Side-chain preferences of a nanobody against an AraC-type domain

The target was an AraC-type arabinose-binding/dimerisation domain-containing protein, possibly a single domain of it, with the sequence MKFYKIDQSVDVVETPVEERGRLIRHLHLAKGKEIPEHKADALVTVVCLEGKVNFTALGETVQMLPGTFLTMEPNELHSLYGVEESHVLVIQQLIY

The starting binder was a 112-residue nanobody: EVQLVESGGGLVQAGGSLRLSCVASGINISGNTMAWYRQPPGNERDWVATIERYKTDYADSVKGRFTVSRDNAKNTLYLQMNSLEPEDTATYYCWDFENLIWGQGTLVTVSS

Co-folded model of the target and the binder:
């Protein structure tokens, strides 16, 4: 068992887990900052830990608040916009 | 003073090739998820290609013609562009997903 706590002082991104087809990123998204539209060839889970993020995929935008999460199929185009200073957990699982 | 600087753009005839470079300073891009975007004149910035630690992916419009790669020893991201078409005319930008930073862009013009 490995135990993690996010580093809220991280400038932008940390990657506490990257092993055996599992990637976990913690994203510190400043107010007004965006992650431009992109995709990943992985199963993706996005969890809002703090703040407020507009998450856009498939022509839809959802507002993520603390305690909300979403999942995406591989290769779905998506983007993020920080409505407030936010902390987001991004979990990717590679599939073969 | 984290910086990404693109180069290698220019004027090329349709069917030609160019290789773009993106040199990073103040950060190490080894293993980072990086991407190329392009902004055609008068249009929005479009995704072109992504390189991750173990794989690459491409927009449908460039698949088979463009190749993203990196040289960790030179801290440089590349985009090899072959079989260029006039529709490929744009300013090309590199992006680092790990540092959330853009390069300043390099212009590619493809003439018929």
């Amino acid at each position: 068992m490995k135990f993690y706590k996010i580093d809220q002082s991280v400038d932008v991104v940390e990657t506490p887990v990257e092993e055996r087809g599992r990637l976990i990123r913690h994203l510190h998204l400043a107010k007004g900052k965006e992650i431009p539209e992109h995709k990943a060839d992985a199963l993706v889970t996005v969890v809002c830990l703090e703040g407020k993020v507009n998450f856009t995929a498939l022509g839809e935008t959802v507002q993520m608040l603390p305690g909300t999460f979403l999942t995406m199929e591989p290769n779905e185009l998506h983007s993020l916009y920080g409505v407030e200073e936010s902390h987001v957990l991004v979990i990717q699982q590679l599939i073969y | 003073e984290v910086q990404l600087v693109e180069s290698g753009g220019g004027l090329v005839q349709a069917g030609g090739s160019l290789r773009l470079s993106c040199v990073a300073s103040g950060i190490n891009i080894s293993g980072n998820t990086m991407a190329w975007y392009r902004q055609p004149p008068g249009n929005e910035r479009d995704w072109v290609a992504t390189i991750e630690r173990y794989k690459t992916d491409y927009a449908d419009s460039v698949k088979g013609r463009f190749t993203v790669s990196r040289d960790n020893a030179k801290n440089t991201l590349y985009l090899q562009m072959n079989s260029l078409e006039p529709e490929d005319t744009a300013t090309y930008y590199c992006w680092d997903f790990e540092n959330l930073i853009w390069g300043q862009g390099t212009l590619v013009t493809v003439s018929s």

The site combined a strand surface, including target V12, E18, R25 and I35, with the loop from P36 to D41. The binder's CDR3 lay against V12, I35 and H38, its CDR2 formed salt bridges with E18, K39 and D41, and its framework residues Y37, W95 and W102 packed against P36. Residues are numbered sequentially along each chain, without an antibody numbering scheme. All structures were computed, and every binding outcome is a prediction drawn from them, not a measurement. Each step mutated the running best and was compared with it.

The first step, E52D, shortened a CDR2 glutamate that only grazed target A40, D41 and Q92. Predicted binding was essentially unchanged. The aspartate found no lasting partner, and binder D57 lost its salt bridge to target K39. The glutamate had probably contributed little, and the starting design remained the running best.

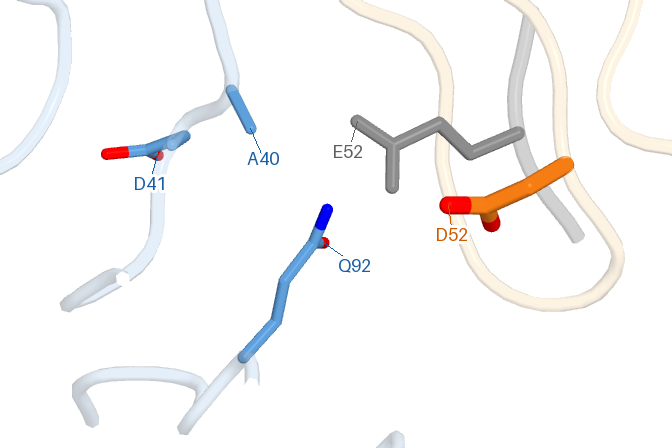
Binder E52D near target A40, D41 and Q92, with the old side chain in gray, the new one in orange and target residues in blue. Dashes in these pictures mark polar contacts in a single prediction; only those that persist from model to model count as bonds in the text.

In N32Y/K55G, the CDR1 asparagine had no stable target contact, whereas the CDR2 lysine had a salt bridge, packing and a backbone hydrogen bond with target D41. The calculation was indifferent to the pair, which was not kept. Neither new residue engaged the target, but binder Y54 gained contact with target E18, perhaps offsetting the lost lysine.

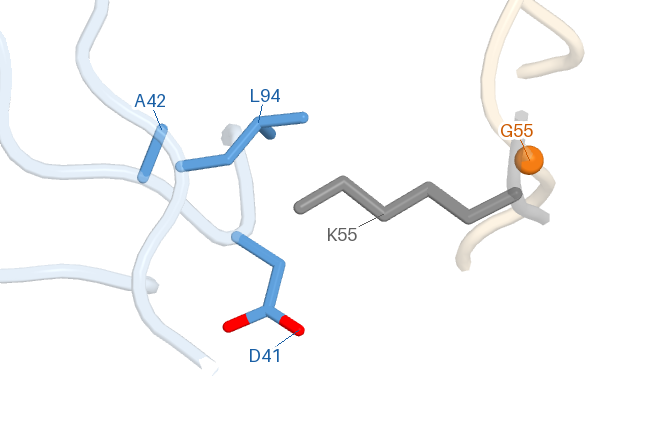
Binder K55G beside target D41, A42 and L94.

D57K/E98D altered the salt bridges from CDR2 D57 to target K39 and from CDR3 E98 to target R25. It was predicted to weaken binding, and the complex could not be modeled reliably. A lysine facing K39 might be repelled, and a shorter acid might fall short of R25, but the two effects could not be separated.

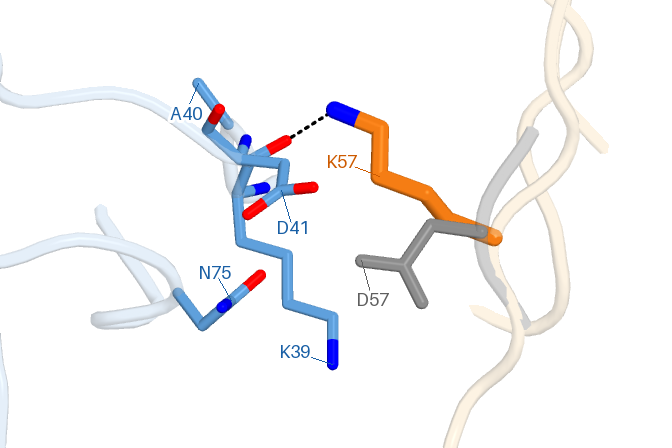
Binder D57K among target K39, A40, D41 and N75.

K55H/E98S replaced the binder's charged partners of target D41 and R25. The prediction hardly moved, and the running best stood. H55 rested against target L94, S98 brushed target V12 and V13, and binder E52 took over the salt bridge to R25. This exchange may explain why E98 could be spared here.

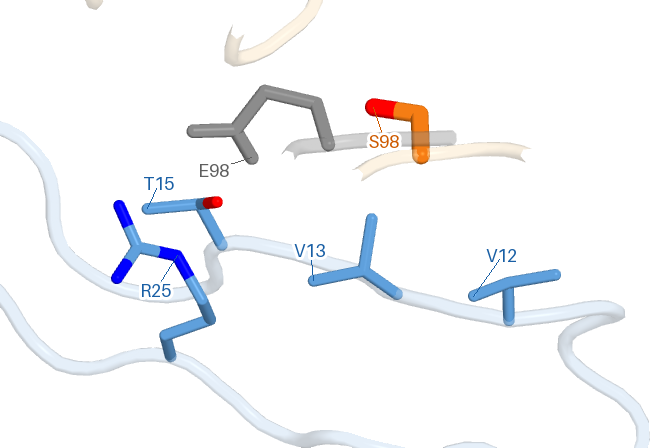
Binder E98S near target V12, V13, T15 and R25.

F97I changed the CDR3 phenylalanine that lay against target I35 and H38. The calculation disfavored it and gave no dependable binding geometry. Isoleucine is also hydrophobic, so the loss suggested a need for the reach or flat face of the ring.

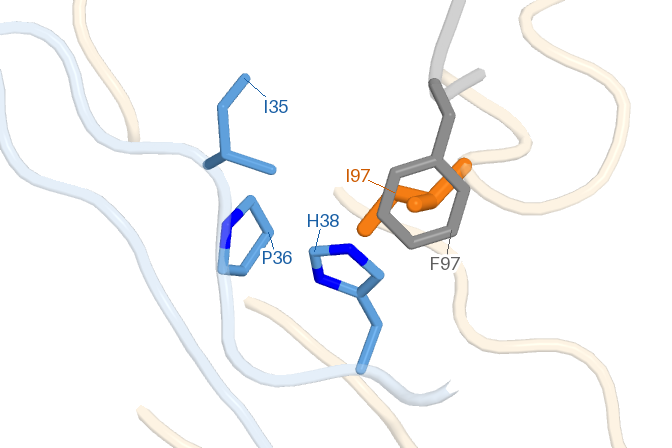
Binder F97I beside target I35, P36 and H38.

K55G/L100V removed the lysine paired with target D41 and shortened the CDR3 leucine packed against target V12 and I35. Binding was predicted to weaken, with the binder's placement left uncertain. Since K55G had been tolerated alongside N32Y, poorer hydrophobic packing by valine was the likelier cause, though it was not tested alone.

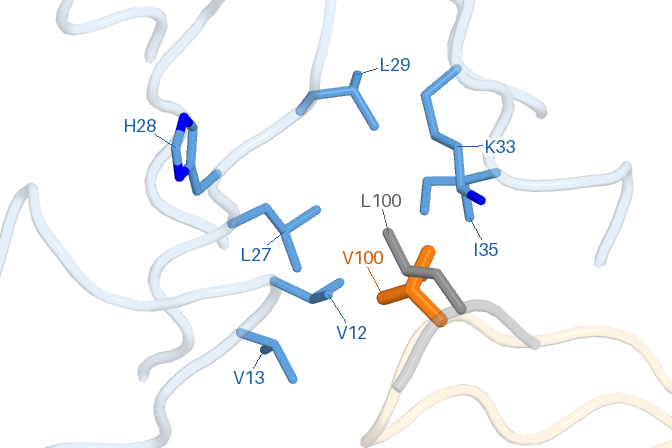
Binder L100V near target V12, V13, L29, K33 and I35.

In T33G/D57W, the CDR1 threonine had hydrogen-bonded to target R25 and the aspartate had paired with target K39. The calculation neither favored nor disfavored the variant, and it was set aside. G33 made no stable contact, W57 lay against target D41, and binder E52 again paired with R25. These gains may have balanced the lost polar interactions.

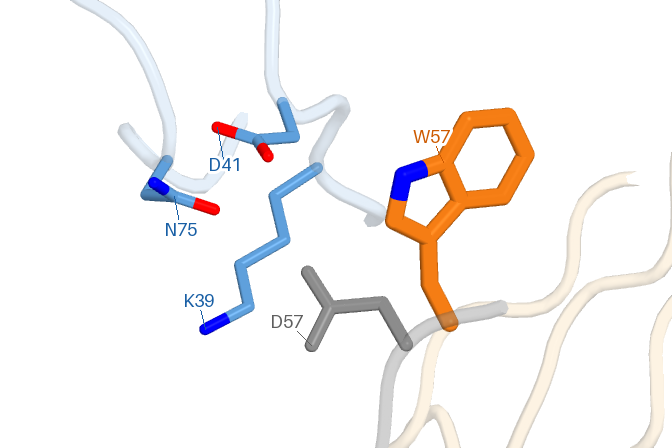
Binder D57W beside target K39, D41 and N75.

E52W put a large aromatic group in place of the glutamate that skimmed target A40, D41 and Q92. The mutation was predicted to strengthen binding and gave a new running best. The tryptophan packed against target L23, A40 and Q92, while binder D57 traded its K39 salt bridge for contacts with target A40 and D41. The ring probably filled a partly nonpolar space that neither acid had used well.

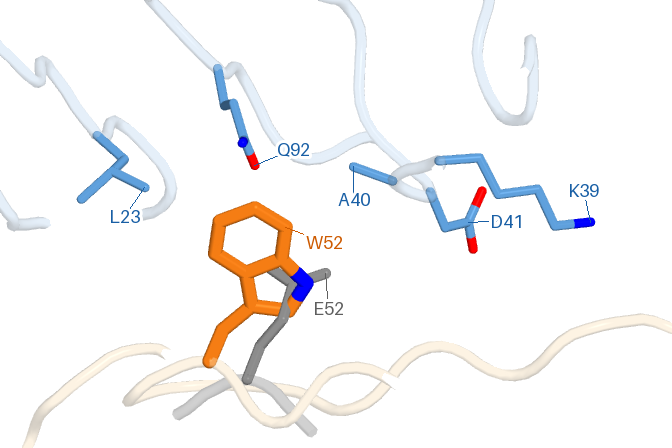
Binder E52W among target L23, K39, A40, D41 and Q92.

R53I/D57L then replaced the CDR2 arginine that formed a salt bridge with target E18, and the aspartate, which now hydrogen-bonded to the backbone of target D41 close to its like charge. The calculation strongly favored the pair, and both mutations were carried forward. I53 still packed against E18, L57 covered target K39, A40 and D41, and binder W52 and Y54 gained hydrogen bonds to that loop's backbone. Relief of charge repulsion and added nonpolar packing plausibly outweighed the lost salt bridges, although neither mutation could be credited alone.

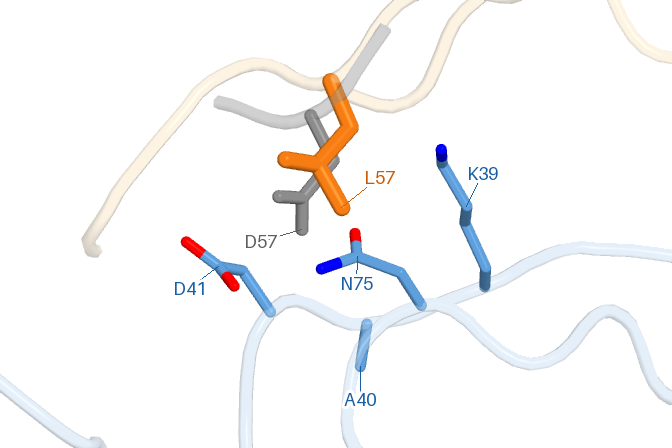
Binder D57L against target K39, A40, D41 and N75.

G31R added a long, basic side chain at a CDR1 position with no stable target contact. Predicted binding weakened, so the mutation was dropped. The arginine did form a salt bridge with target E18, and the contacts therefore did not explain the loss.

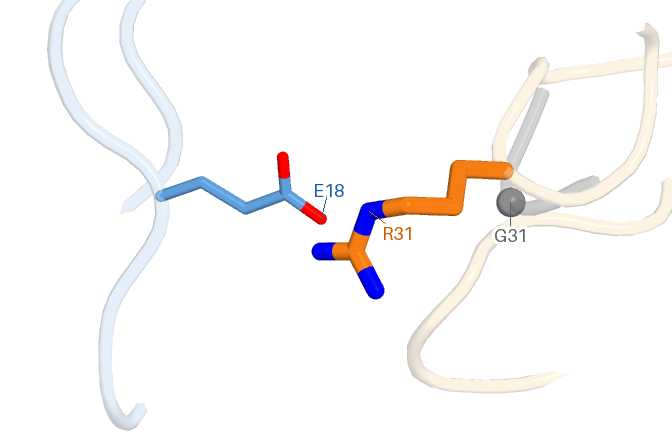
Binder G31R and target E18.

L100Q replaced a leucine that now packed against target V12, V13, K33 and I35, with its backbone hydrogen-bonded to K33. It was strongly disfavored by the calculation, and no reliable complex emerged. A polar amide was probably a poor match for this largely hydrophobic patch.

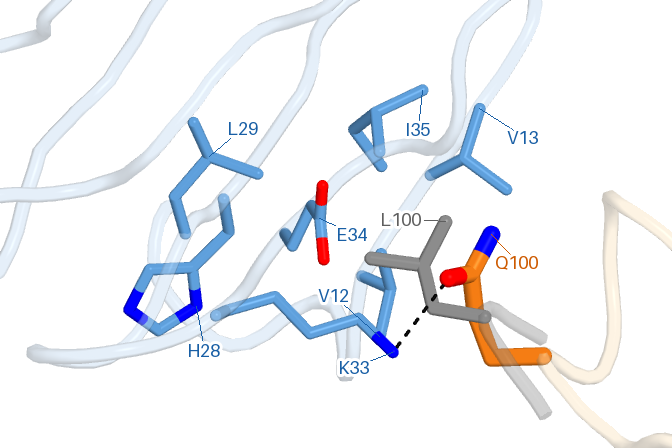
Binder L100Q near target V12, V13, L29, K33 and I35.

Y54V changed a CDR2 tyrosine that lay against target D41 and L94 and hydrogen-bonded to target Q92 and the D41 backbone. A large loss of binding was predicted, and the model did not settle on a clear arrangement. Valine has neither the ring nor the hydroxyl, and either could have mattered.

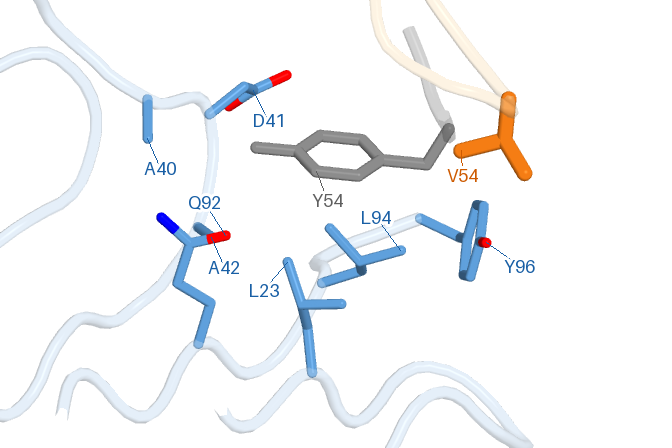
Binder Y54V among target L23, D41, Q92 and L94.

G31R/Y58F combined the mutation of the noncontacting glycine with removal of the hydroxyl from a CDR2 tyrosine that made only glancing contact with target K39. Binding was predicted to weaken sharply. F58 remained marginal, R31 found no partner, and binder W52 lost its contacts with target L23, H38 and the K39 backbone. The loss exceeded that of G31R alone, hinting that the hydroxyl indirectly supported CDR2.

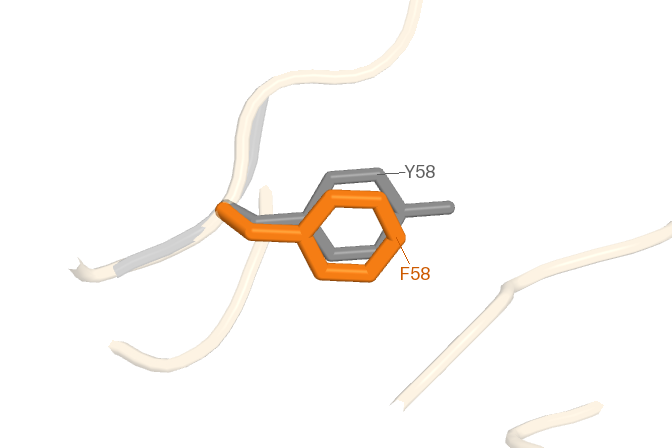
Binder Y58F, with no target residue close enough to be drawn.

W52L/F97I exchanged two aromatic residues for smaller aliphatic ones. W52 had packed against target L23, H38, A40 and Q92, and F97 against target I35 and H38. The calculation heavily disfavored the variant and could not place it with confidence. F97I had already been unfavorable alone, so the cost of W52L remained unknown.

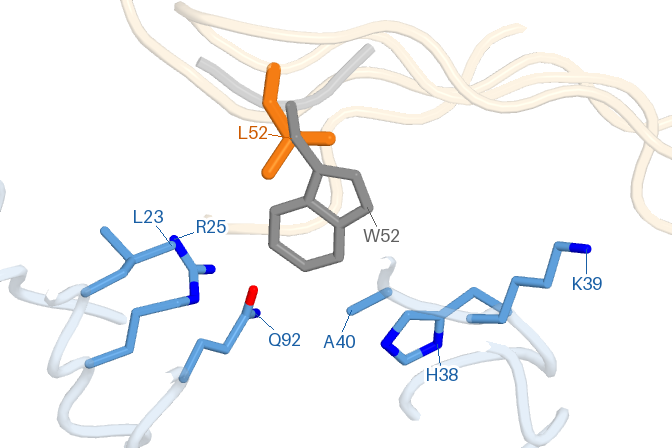
Binder W52L, with the variant laid onto the earlier design's pose, near target L23, R25, H38, K39, A40 and Q92.

G31R/K55G placed arginine at the noncontacting CDR1 glycine and removed the lysine that still formed a salt bridge with target D41. This pair was predicted to strengthen binding and became the running best. R31 paired with target E18, G55 made no stable contact, and binder T33 hydrogen-bonded to target R25. Binder W52 lost contact with target H38, K39 and A40 but reached L94, while binder Y54 reached target G21. Because G31R alone had been disfavored despite the same salt bridge, glycine at 55 may have let CDR2 adjust to suit it.

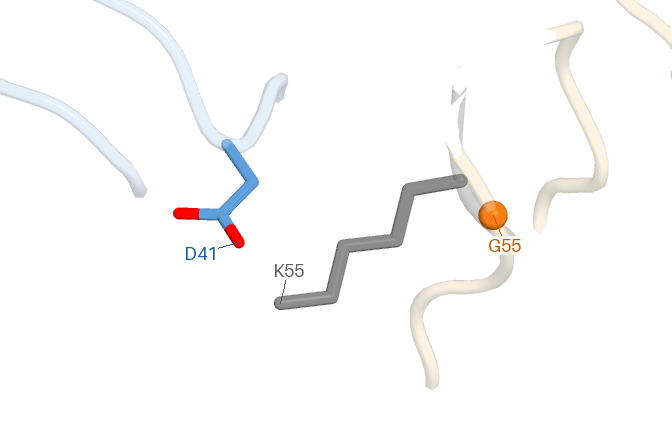
Binder K55G beside target D41.

F97I was applied to this design, in which the phenylalanine still rested on target I35 and H38. The calculation disfavored it by a wide margin. The isoleucine lay against target R25 instead, while binder L100 lost target I35 and binder Y54 lost target L23. The ring thus appeared to help seat both CDR2 and CDR3.

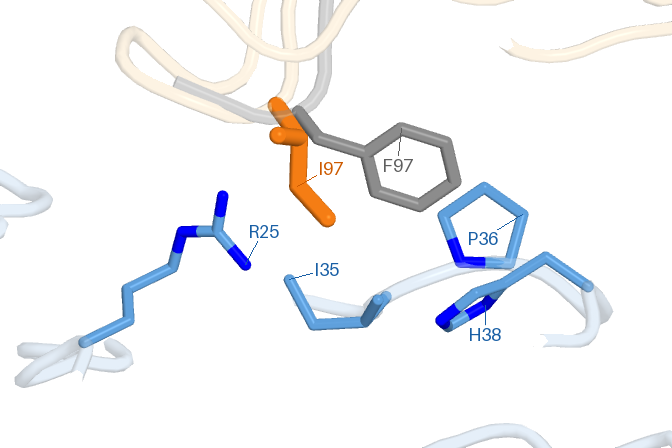
Binder F97I among target R25, I35, P36 and H38.

N99S/L100V changed a CDR3 asparagine at the fringe of target V12 and the leucine spanning target V12, V13, K33 and I35. Much weaker binding was predicted. S99 stayed peripheral, while V100 lost V13 and the backbone hydrogen bond to K33. Valine was probably too short, as the earlier L100V pairing had suggested, although a contribution from N99S could not be excluded.

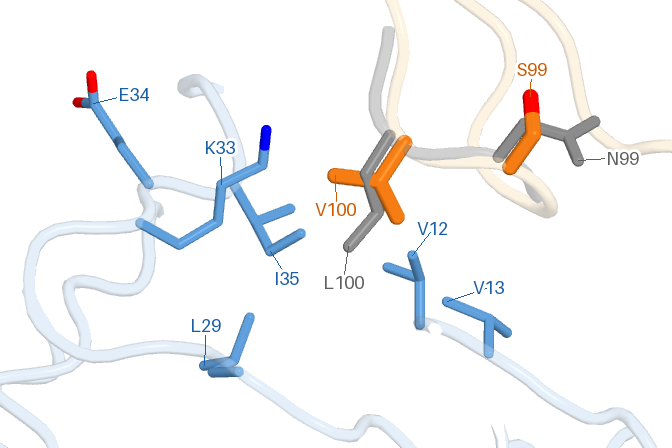
Binder L100V and N99S near target V12, V13, L29, K33, E34 and I35.

F97T put a small polar residue in place of the ring lying on target I35 and H38. It too was predicted to weaken binding greatly. Like isoleucine, threonine contacted target R25 instead, and binder Y54 again left target L23. The similar behavior of the two suggested that size and shape mattered more than polarity.

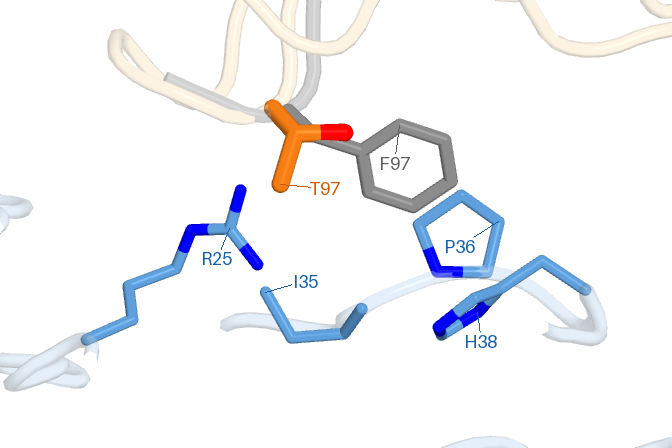
Binder F97T among target R25, I35, P36 and H38.

The best design overall carried G31R/E52W/R53I/K55G/D57L. Its interface was modeled with confidence, and it was predicted to bind far more strongly than the start. Its sequence was EVQLVESGGGLVQAGGSLRLSCVASGINISRNTMAWYRQPPGNERDWVATIWIYGTLYADSVKGRFTVSRDNAKNTLYLQMNSLEPEDTATYYCWDFENLIWGQGTLVTVSS

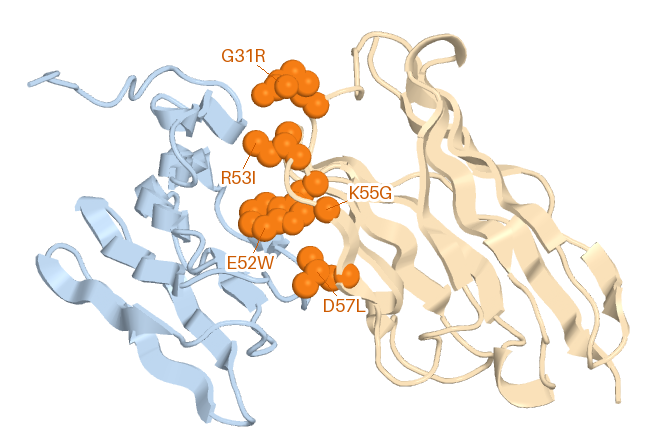
The whole final complex, with the target in pale blue, the binder in pale orange and the side chains that differ from the start as orange spheres.

The predictions favored a binder that covered two largely hydrophobic areas of this target. On one, CDR3 needed the aromatic F97 against target I35 and H38, and the full length of L100 across target V12, V13, K33 and I35. On the other, CDR2 was favored with the large rings of W52 and Y54 over target L23 and L94, supported by the jointly introduced I53 near target E18 and L23 and L57 on target A40 and D41. Framework aromatics Y37, W47, W95 and W102 lined the target loop from P36 to K39, but were never varied.

Charged contacts were more negotiable. Binder E98 and T33 engaged target R25 in the best design, yet each had been replaceable in a variant where binder E52 stepped in, and R31 was favored against target E18 only together with G55. The predictions argued against smaller or polar replacements at binder positions 97 and 100, against valine at 54 and, less certainly, against losing the Y58 hydroxyl or placing like charges opposite target K39 and D41. Overall, they favored well-fitted aromatic and aliphatic side chains more consistently than salt bridges.